# Reading a nanobody's interface with a MIP18 family-like protein

The nanobody in this tutorial covers a surface of helices and loops, including the C-terminal tail of the target sequence, where hydrophobic and charged side chains lie together. The target is a MIP18 family-like domain-containing protein from the Asgard group.

Target sequence: MTPEISLSKENVEKAIKEVMHPEITMSLVDLGIATVKEVNNNKVLFEIAIPFPQVPELIINIFKRDLTAAVKKDFPVATIDFTLRIMTEEEQQRFLKSEQENWKGL

Starting nanobody: QVQLQESGGGLVQAGGSLRLSCAASGNIGNILAMGWYRQAPGKERELVAGINMWGSANYADSVKGRFTISRDNAKNTVYLQMNSLKPEDTAVYYCAVLSDNGGDVPLREAYWGQGTQVTVSS

Here is the predicted structure of the unmutated complex.
Amino acid sequence: MTPEISLSKENVEKAIKEVMHPEITMSLVDLGIATVKEVNNNKVLFEIAIPFPQVPELIINIFKRDLTAAVKKDFPVATIDFTLRIMTEEEQQRFLKSEQENWKGL
Amino acid sequence: QVQLQESGGGLVQAGGSLRLSCAASGNIGNILAMGWYRQAPGKERELVAGINMWGSANYADSVKGRFTISRDNAKNTVYLQMNSLKPEDTAVYYCAVLSDNGGDVPLREAYWGQGTQVTVSS
């Protein structure tokens, strides 16, 4: 692979733009779940915001796997790390509305 | 091999009730959403109700207030309680299950039941 394109916040954001929630027909970015916090050298730090603490760990691990796969498709040597937080009340209400409005087809 | 076993369909008078069940078994992976679709003669298949793995549910507008979806994760089973049935609810009802492979390469697949006939007479 020719790495003429360097790892940058913009290129990481582009790479994950279409990473979809496993159940909701919206991207993790549009749902407010995934944010690129920092990109330095070959390291990417994501923040994952979840709407409440009861979100199953299986779902969080799917977010991490899917974000990692999307970045590594274009940047296979990238090191990817994650931080986790709970959404603010305003973010949670926005997420719940989006979930109600966006059914995922089977 | 994955299997979806549906039950509970049949013939019922308008205003009556039915309860559909669908049990998922086999090497189905990590079960995410489960749900019910239906297809009436001459119409396209439509989502009736879906439920995610922590119990949040969505319903088609035409069934809100009359149908209730639920799931038992220990049994990998999804239910549809159908109350106040109308002739317009007549259709073949399909169980659907969304799974995730759990591997390093993301792969999600939908599995479908064979369908169960629900007929609501006037």
């Amino acid at each position: 692979m020719t790495p003429e394109i360097s790892l940058s916040k913009e290129n990481v954001e582009k790479a994950i733009k279409e990473v979809m929630h496993p159940e909701i027909t919206m991207s993790l970015v549009d749902l407010g779940i995934a944010t690129v916090k920092e990109v330095n050298n070959n390291k990417v730090l994501f923040e994952i915001a979840i709407p409440f603490p009861q979100v199953p760990e299986l779902i969080i691990n799917i977010f991490k796997r899917d974000l990692t796969a999307a970045v590594k498709k274009d940047f296979p040597v990238a090191t990817i790390d994650f931080t986790l937080r709970i959404m603010t009340e305003e973010e949670q209400q926005r997420f719940l509305k989006s979930e109600q409005e966006n059914w995922k087809g089977l | 091999q994955v299997q979806l076993q549906e039950s509970g369909g049949g013939l019922v008078q308008a205003g009556g009730s039915l309860r559909l069940s669908c049990a998922a078994s086999g090497n189905i992976g990590n079960i995410l959403a489960m749900g019910w679709y239906r297809q009436a003669p001459g119409k396209e298949r439509e989502l009736v109700a879906g439920i995610n793995m922590w119990g949040s549910a969505n319903y088609a507008d035409s069934v809100k207030g009359r149908f209730t979806i639920s799931r038992d994760n220990a049994k990998n089973t999804v239910y549809l309680q159908m109350n106040s049935l109308k002739p317009e609810d007549t259709a073949v009802y399909y169980c659907a299950v969304l799974s995730d492979n759990g591997g390093d390469v993301p792969l999600r697949e939908a599995y479908w039941g064979q369908g169960t006939q629900v007929t609501v007479s006037s």

Every structure here is modelled, and every verdict on binding is a prediction drawn from the model, not a measurement. Residues are numbered sequentially along each chain, without an antibody scheme. Each variant is compared with the parent sequence, the best design so far.

## The CDR1 and CDR2 surface

Problem: Would L32N in CDR1, with D104E in CDR3, change how the starting nanobody binds?

Solution: Yes, it is predicted to bind more weakly. In the parent sequence, binder Leu32 rests against target Glu23, while binder Asp104 only grazes target Arg65. The variant cannot be placed reliably, so neither mutation can be singled out.

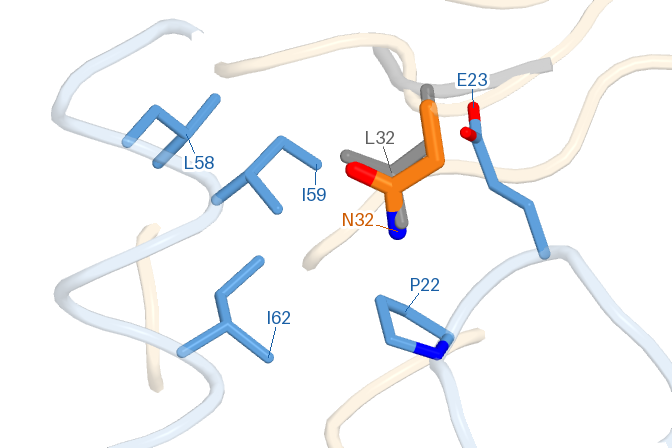
L32N overlaid on the parent's pose, with the old side chain gray, the new one orange, and target Pro22, Glu23, Leu58, Ile59 and Ile62 blue. Each close-up shows one of several predicted models, with close polar atoms joined by dashes; the discussion ignores those that don't recur across predictions.

Problem: Do G29S in CDR1 and N58F in CDR2 weaken or strengthen the grip?

Solution: They strengthen the predicted grip, and both are kept. Binder Asn58 touched target Trp103; phenylalanine also reaches Glu99 and Gln100, plausibly because its ring offers a broader face. Binder Ser29 only brushes target Leu58, but neighbouring CDR1 contacts shift too, so the credit cannot be divided.

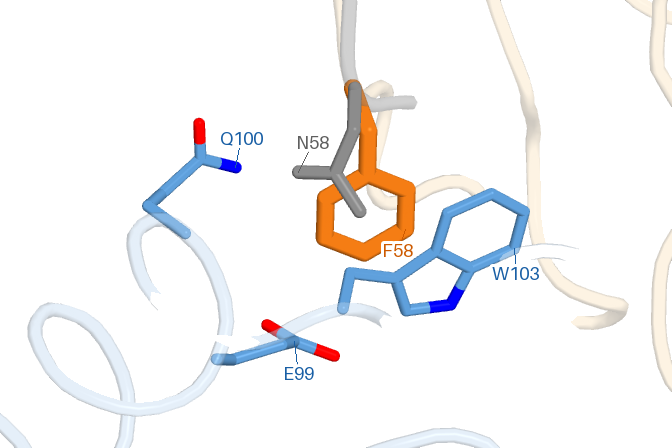
N58F beside target Glu99, Gln100 and Trp103.

Problem: Does the CDR2 variant M53L show enhanced affinity over the parent sequence?

Solution: Yes, predicted affinity is enhanced, and M53L is carried forward. Leucine keeps methionine's contacts with target Pro56 and Leu58 but loses Ile59, while the backbone of binder Gly102 gains a hydrogen bond to target Arg65. A less flexible hydrophobic side chain may suit this nonpolar patch.

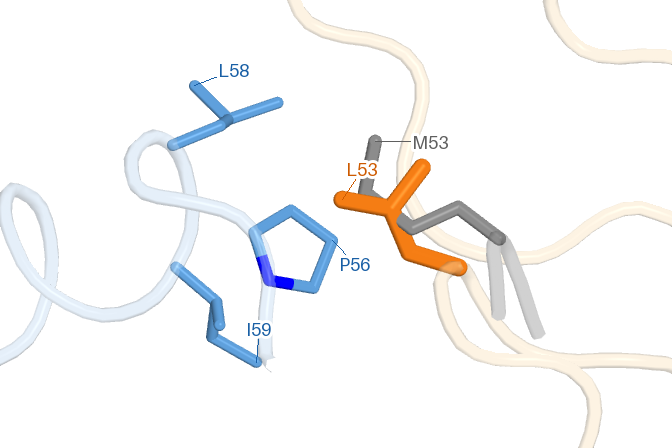
M53L beside target Pro56, Leu58 and Ile59.

Problem: Would N30V and L32M in CDR1, with G50Y in CDR2, alter binding?

Solution: Yes, modelled binding is far weaker. Binder Val30 meets target Leu58 and Ile62, binder Met32 trades target Leu58 for Glu23 and Ile59, and binder Tyr50 reaches target Trp103 and Gly105. Although new hydrogen bonds form, those from the binder's backbone to target Gln100 and Arg65 disappear, suggesting that the added bulk shifts the loops.

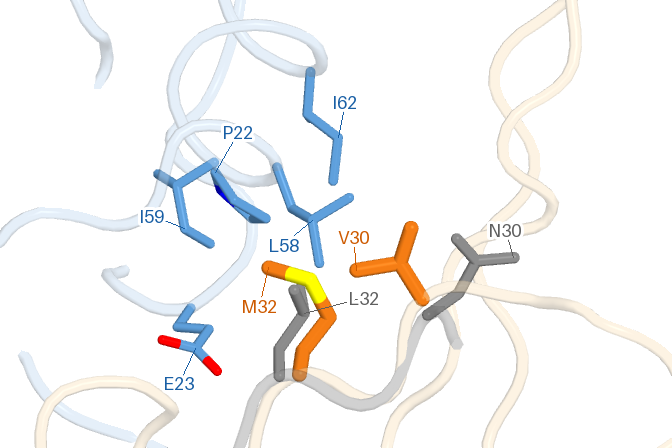
L32M and N30V near target Pro22, Glu23, Leu58, Ile59 and Ile62.

## Around the target's Arg65 helix and tail

Problem: Does G103D in CDR3 loosen or tighten the hold on the target?

Solution: Neither, the predicted hold is essentially unchanged, and the parent sequence stays. Binder Gly103 made a backbone hydrogen bond to target Arg65. Aspartate hardly touches that arginine, so the opposite charge brings no salt bridge.

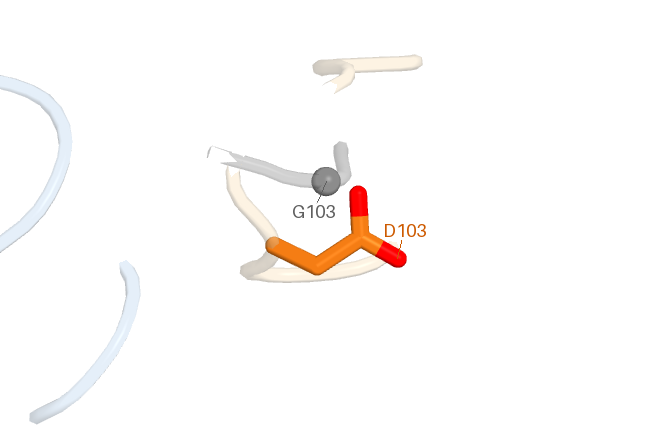
G103D, with the parent binder overlaid on the variant's pose.

Problem: Is affinity enhanced by L32A in CDR1 with G103S and R108E in CDR3?

Solution: No, predicted affinity is greatly diminished, with no dependable pose. In the parent sequence, binder Leu32 touches target Pro22, Leu58 and Ile62, binder Gly103 bonds to target Arg65, and binder Arg108 forms a salt bridge with target Asp66. Lost packing or repulsion from Asp66 could contribute.

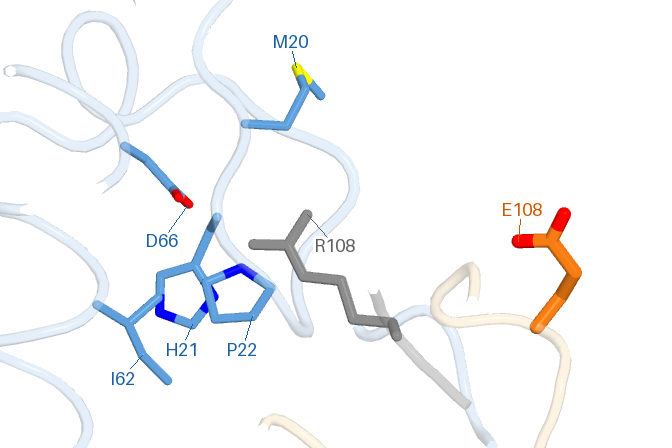
R108E overlaid on the parent's pose, near target Pro22, Ile62 and Asp66.

Problem: Would A33R in CDR1 make the nanobody bind any differently?

Solution: Yes, more weakly in the model. Alanine sat lightly against target Glu23, Trp103 and Leu106. Arginine presses on Glu23 and Trp103 and hydrogen-bonds to the target backbone at Glu23 and Lys104. However, binder Leu32, Leu47 and Phe58 each lose some packing, perhaps the price of fitting in a long side chain.

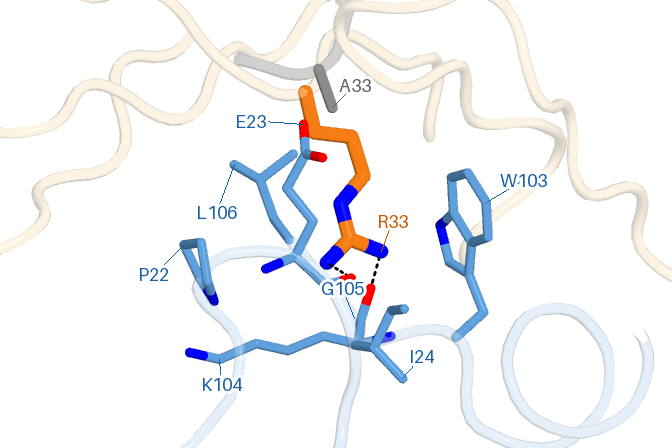
A33R among target Glu23, Trp103, Lys104 and Leu106.

Problem: Do A57P in CDR2 and A96E and R108L in CDR3 weaken or strengthen the grip?

Solution: They weaken the predicted grip sharply, leaving no trustworthy pose. Proline lacks a backbone NH and may disturb binder Ala57's hydrogen bond to target Gln100. Glutamate puts charge where binder Ala96 touched target Leu106, and leucine cannot keep the salt bridge to target Asp66. Any of these might matter.

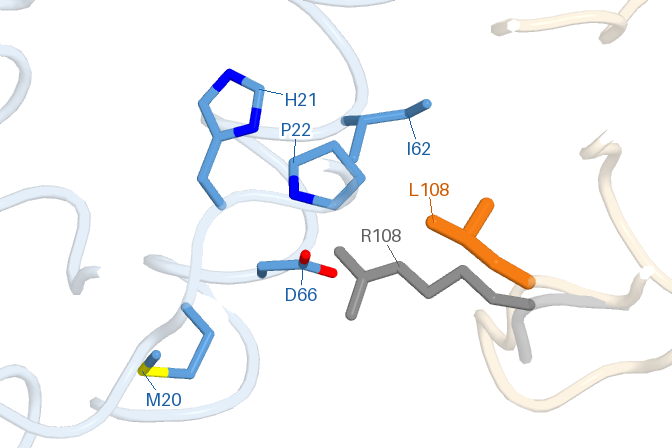
R108L overlaid on the parent's pose, near target Pro22, Ile62 and Asp66.

## CDR2 and the target's aromatic residues

Problem: Does the variant with F58T in CDR2 and G102W in CDR3 show enhanced affinity?

Solution: No, computed affinity is much diminished. Binder Thr58 retains target Trp103 but loses Glu99 and Gln100. Binder Trp102 lies against target Asn61, Ile62 and Arg65 without glycine's backbone hydrogen bond. Framework contacts with the target's tail are also lost, and either mutation could be responsible.

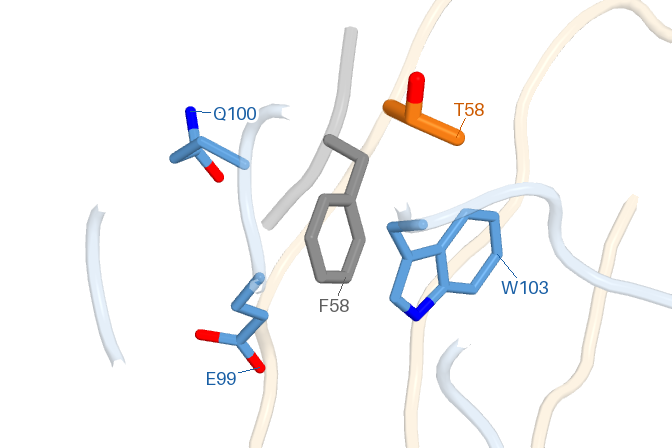
F58T beside target Glu99, Gln100 and Trp103.

Problem: Would W54Y and A57T in CDR2, with N101Q in CDR3, change binding?

Solution: No, predicted binding is about the same, and the parent sequence stays. Binder Tyr54 keeps target Phe52 and Phe95, exchanging contact with Pro56 and Ile59 for a hydrogen bond to Glu99. Binder Thr57 preserves the backbone bond to target Gln100, and binder position 101 has no lasting partner either way.

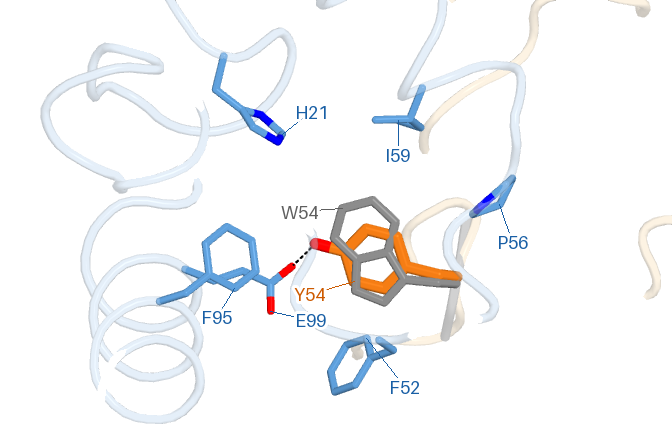
W54Y among target Phe52, Pro56, Ile59, Phe95 and Glu99.

Problem: Does F58I weaken or strengthen the nanobody's hold?

Solution: It weakens the modelled hold. Isoleucine touches target Trp103 and Lys104 but gives up Glu99 and Gln100, and binder Ala57 loses its hydrogen bond. Hydrophobicity alone seems insufficient: like asparagine and threonine, isoleucine lacks the flat ring that spans this site.

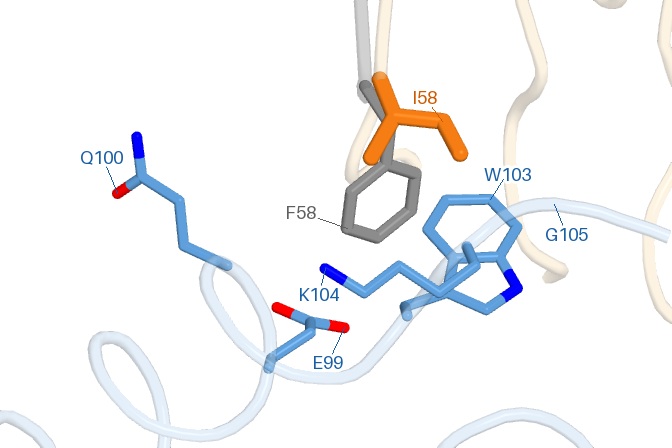
F58I near target Glu99, Gln100, Trp103 and Lys104.

Problem: Does G50F enhance affinity over the parent sequence?

Solution: No, predicted affinity is diminished. Binder Gly50 scarcely met target Trp103, whereas phenylalanine lies against Trp103 and Leu106. These gains do not explain the result, though crowding would fit both this variant and the one containing G50Y.

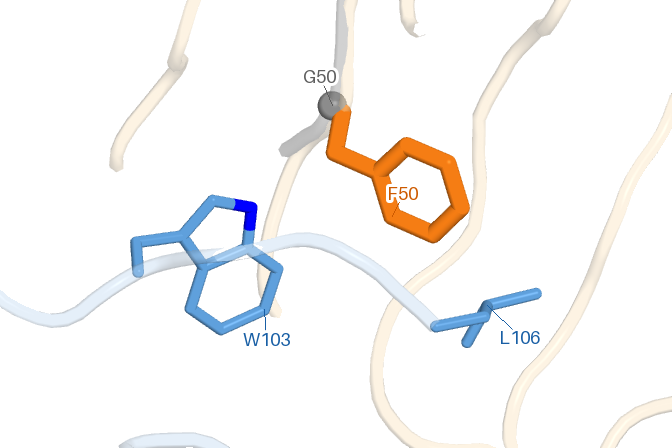
G50F beside target Trp103 and Leu106.

Problem: Would W54Y and A57T, now with R108T in CDR3, make any difference to binding?

Solution: Yes, predicted binding is stronger, and all three are kept. Binder Tyr54 now hydrogen-bonds to target His21 and nestles among Pro51, Phe52, Val55, Ile59 and Phe95. Binder Thr57 keeps its backbone bond, and binder Asn52 gains a hydrogen bond to target Glu23.

Binder Thr108 still touches target Pro22, shedding both the Asp66 salt bridge and a positive charge close to target Arg65 and Lys104. Since the same CDR2 pair is neutral alongside N101Q, relief of repulsion may help, although R108T is never tested alone.

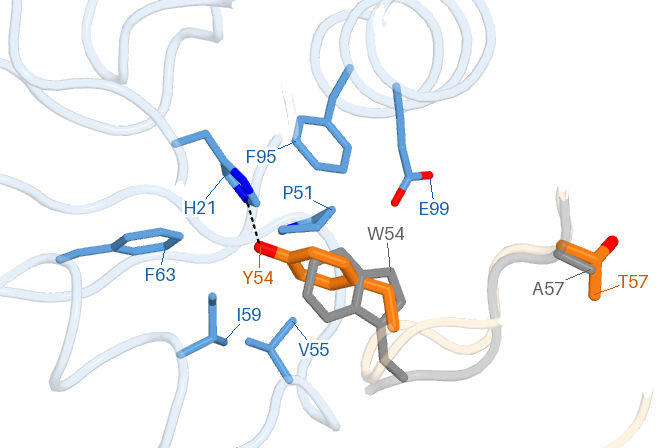
W54Y and A57T with target His21, Pro51, Val55, Ile59, Phe95 and Glu99.

Problem: Does L53R loosen or tighten the grip?

Solution: It greatly loosens the predicted grip, and the model finds no reliable placement. Binder Leu53 rested on target Pro56 and Leu58. This nonpolar patch accommodates methionine and leucine but probably cannot compensate for burying a charge.

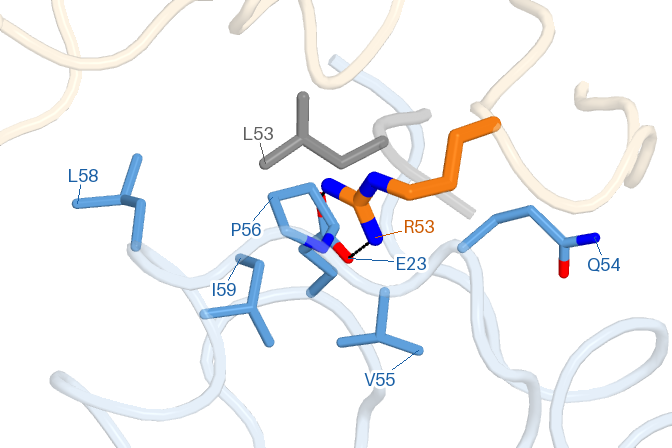
L53R near target Val55, Pro56, Leu58 and Ile59.

## Beside target Leu58 and Leu106

Problem: Does the CDR1 variant S29L show enhanced affinity?

Solution: No, expected affinity is diminished. Leucine, like serine, only skims target Leu58, so local contacts offer no explanation. Hydrogen bonds from elsewhere in the binder to target Glu23 and Arg65 vanish, hinting at an indirect effect.

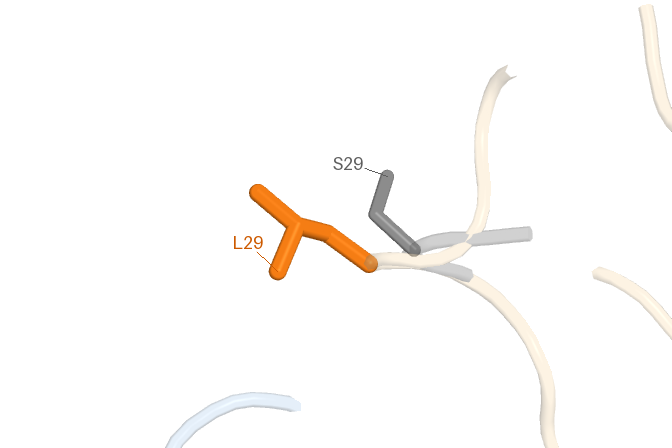
S29L in the binder, seen close up.

Problem: Would A110T in CDR3 leave the nanobody binding any differently from the parent sequence?

Solution: Yes, it is predicted to bind more strongly, and the mutation is kept. Alanine barely reached target Leu106; threonine settles against it, as does binder Leu98, while binder Thr108 leaves target Pro22. The slightly larger side chain probably fills space around the target's terminal leucine.

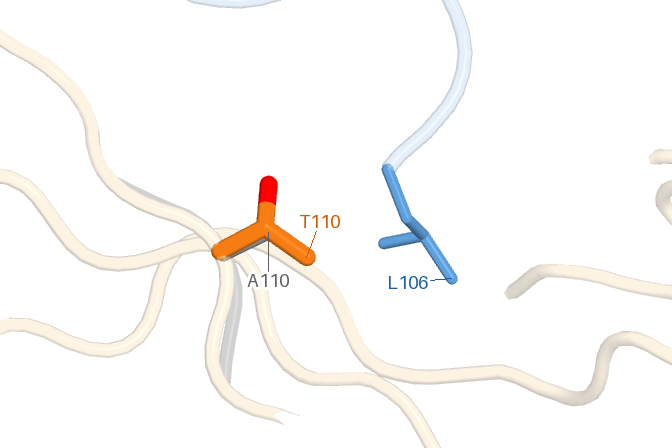
A110T beside target Leu106.

## The whole interface

The best design carries G29S, M53L, W54Y, A57T, N58F, R108T and A110T. Its interface is modelled with confidence, and it is predicted to bind far better than the starting nanobody.

Final sequence: QVQLQESGGGLVQAGGSLRLSCAASGNISNILAMGWYRQAPGKERELVAGINLYGSTFYADSVKGRFTISRDNAKNTVYLQMNSLKPEDTAVYYCAVLSDNGGDVPLTETYWGQGTQVTVSS

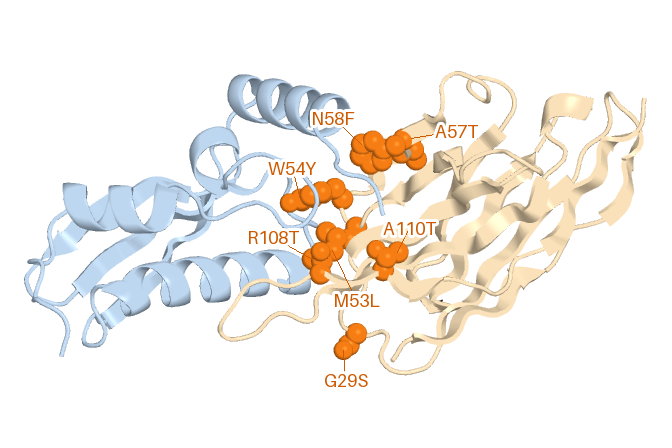
The final complex, with the target pale blue, the binder pale orange and the side chains changed from the start as orange spheres.

For this target, the predictions favor an interface built around CDR2. Binder position 58 prefers phenylalanine, spanning target Glu99, Gln100 and Trp103. Position 53 prefers leucine against target Pro56 and Leu58, while an aromatic ring at 54 meets target Phe52 and Phe95, with tyrosine able to bond to His21. Binder Asn52, Ser56 and the backbone of Thr57 supply hydrogen bonds to the target's Glu23, Glu99 and Gln100.

Beyond CDR2, the favored design surrounds target Leu106 with binder Tyr37, Ala96, Leu98 and Thr110, and holds target Arg65 with binder Asp100 and the Gly102 backbone. It retains its own Leu32 and has a small, neutral threonine at 108, though both positions are varied only alongside others.

The predictions argue against arginine at binder positions 33 and 53, aromatic bulk at 50, leucine at 29, and loss of the ring at 58. They tend to favor modest changes in fit over bulky additions that gain contacts while disturbing existing ones.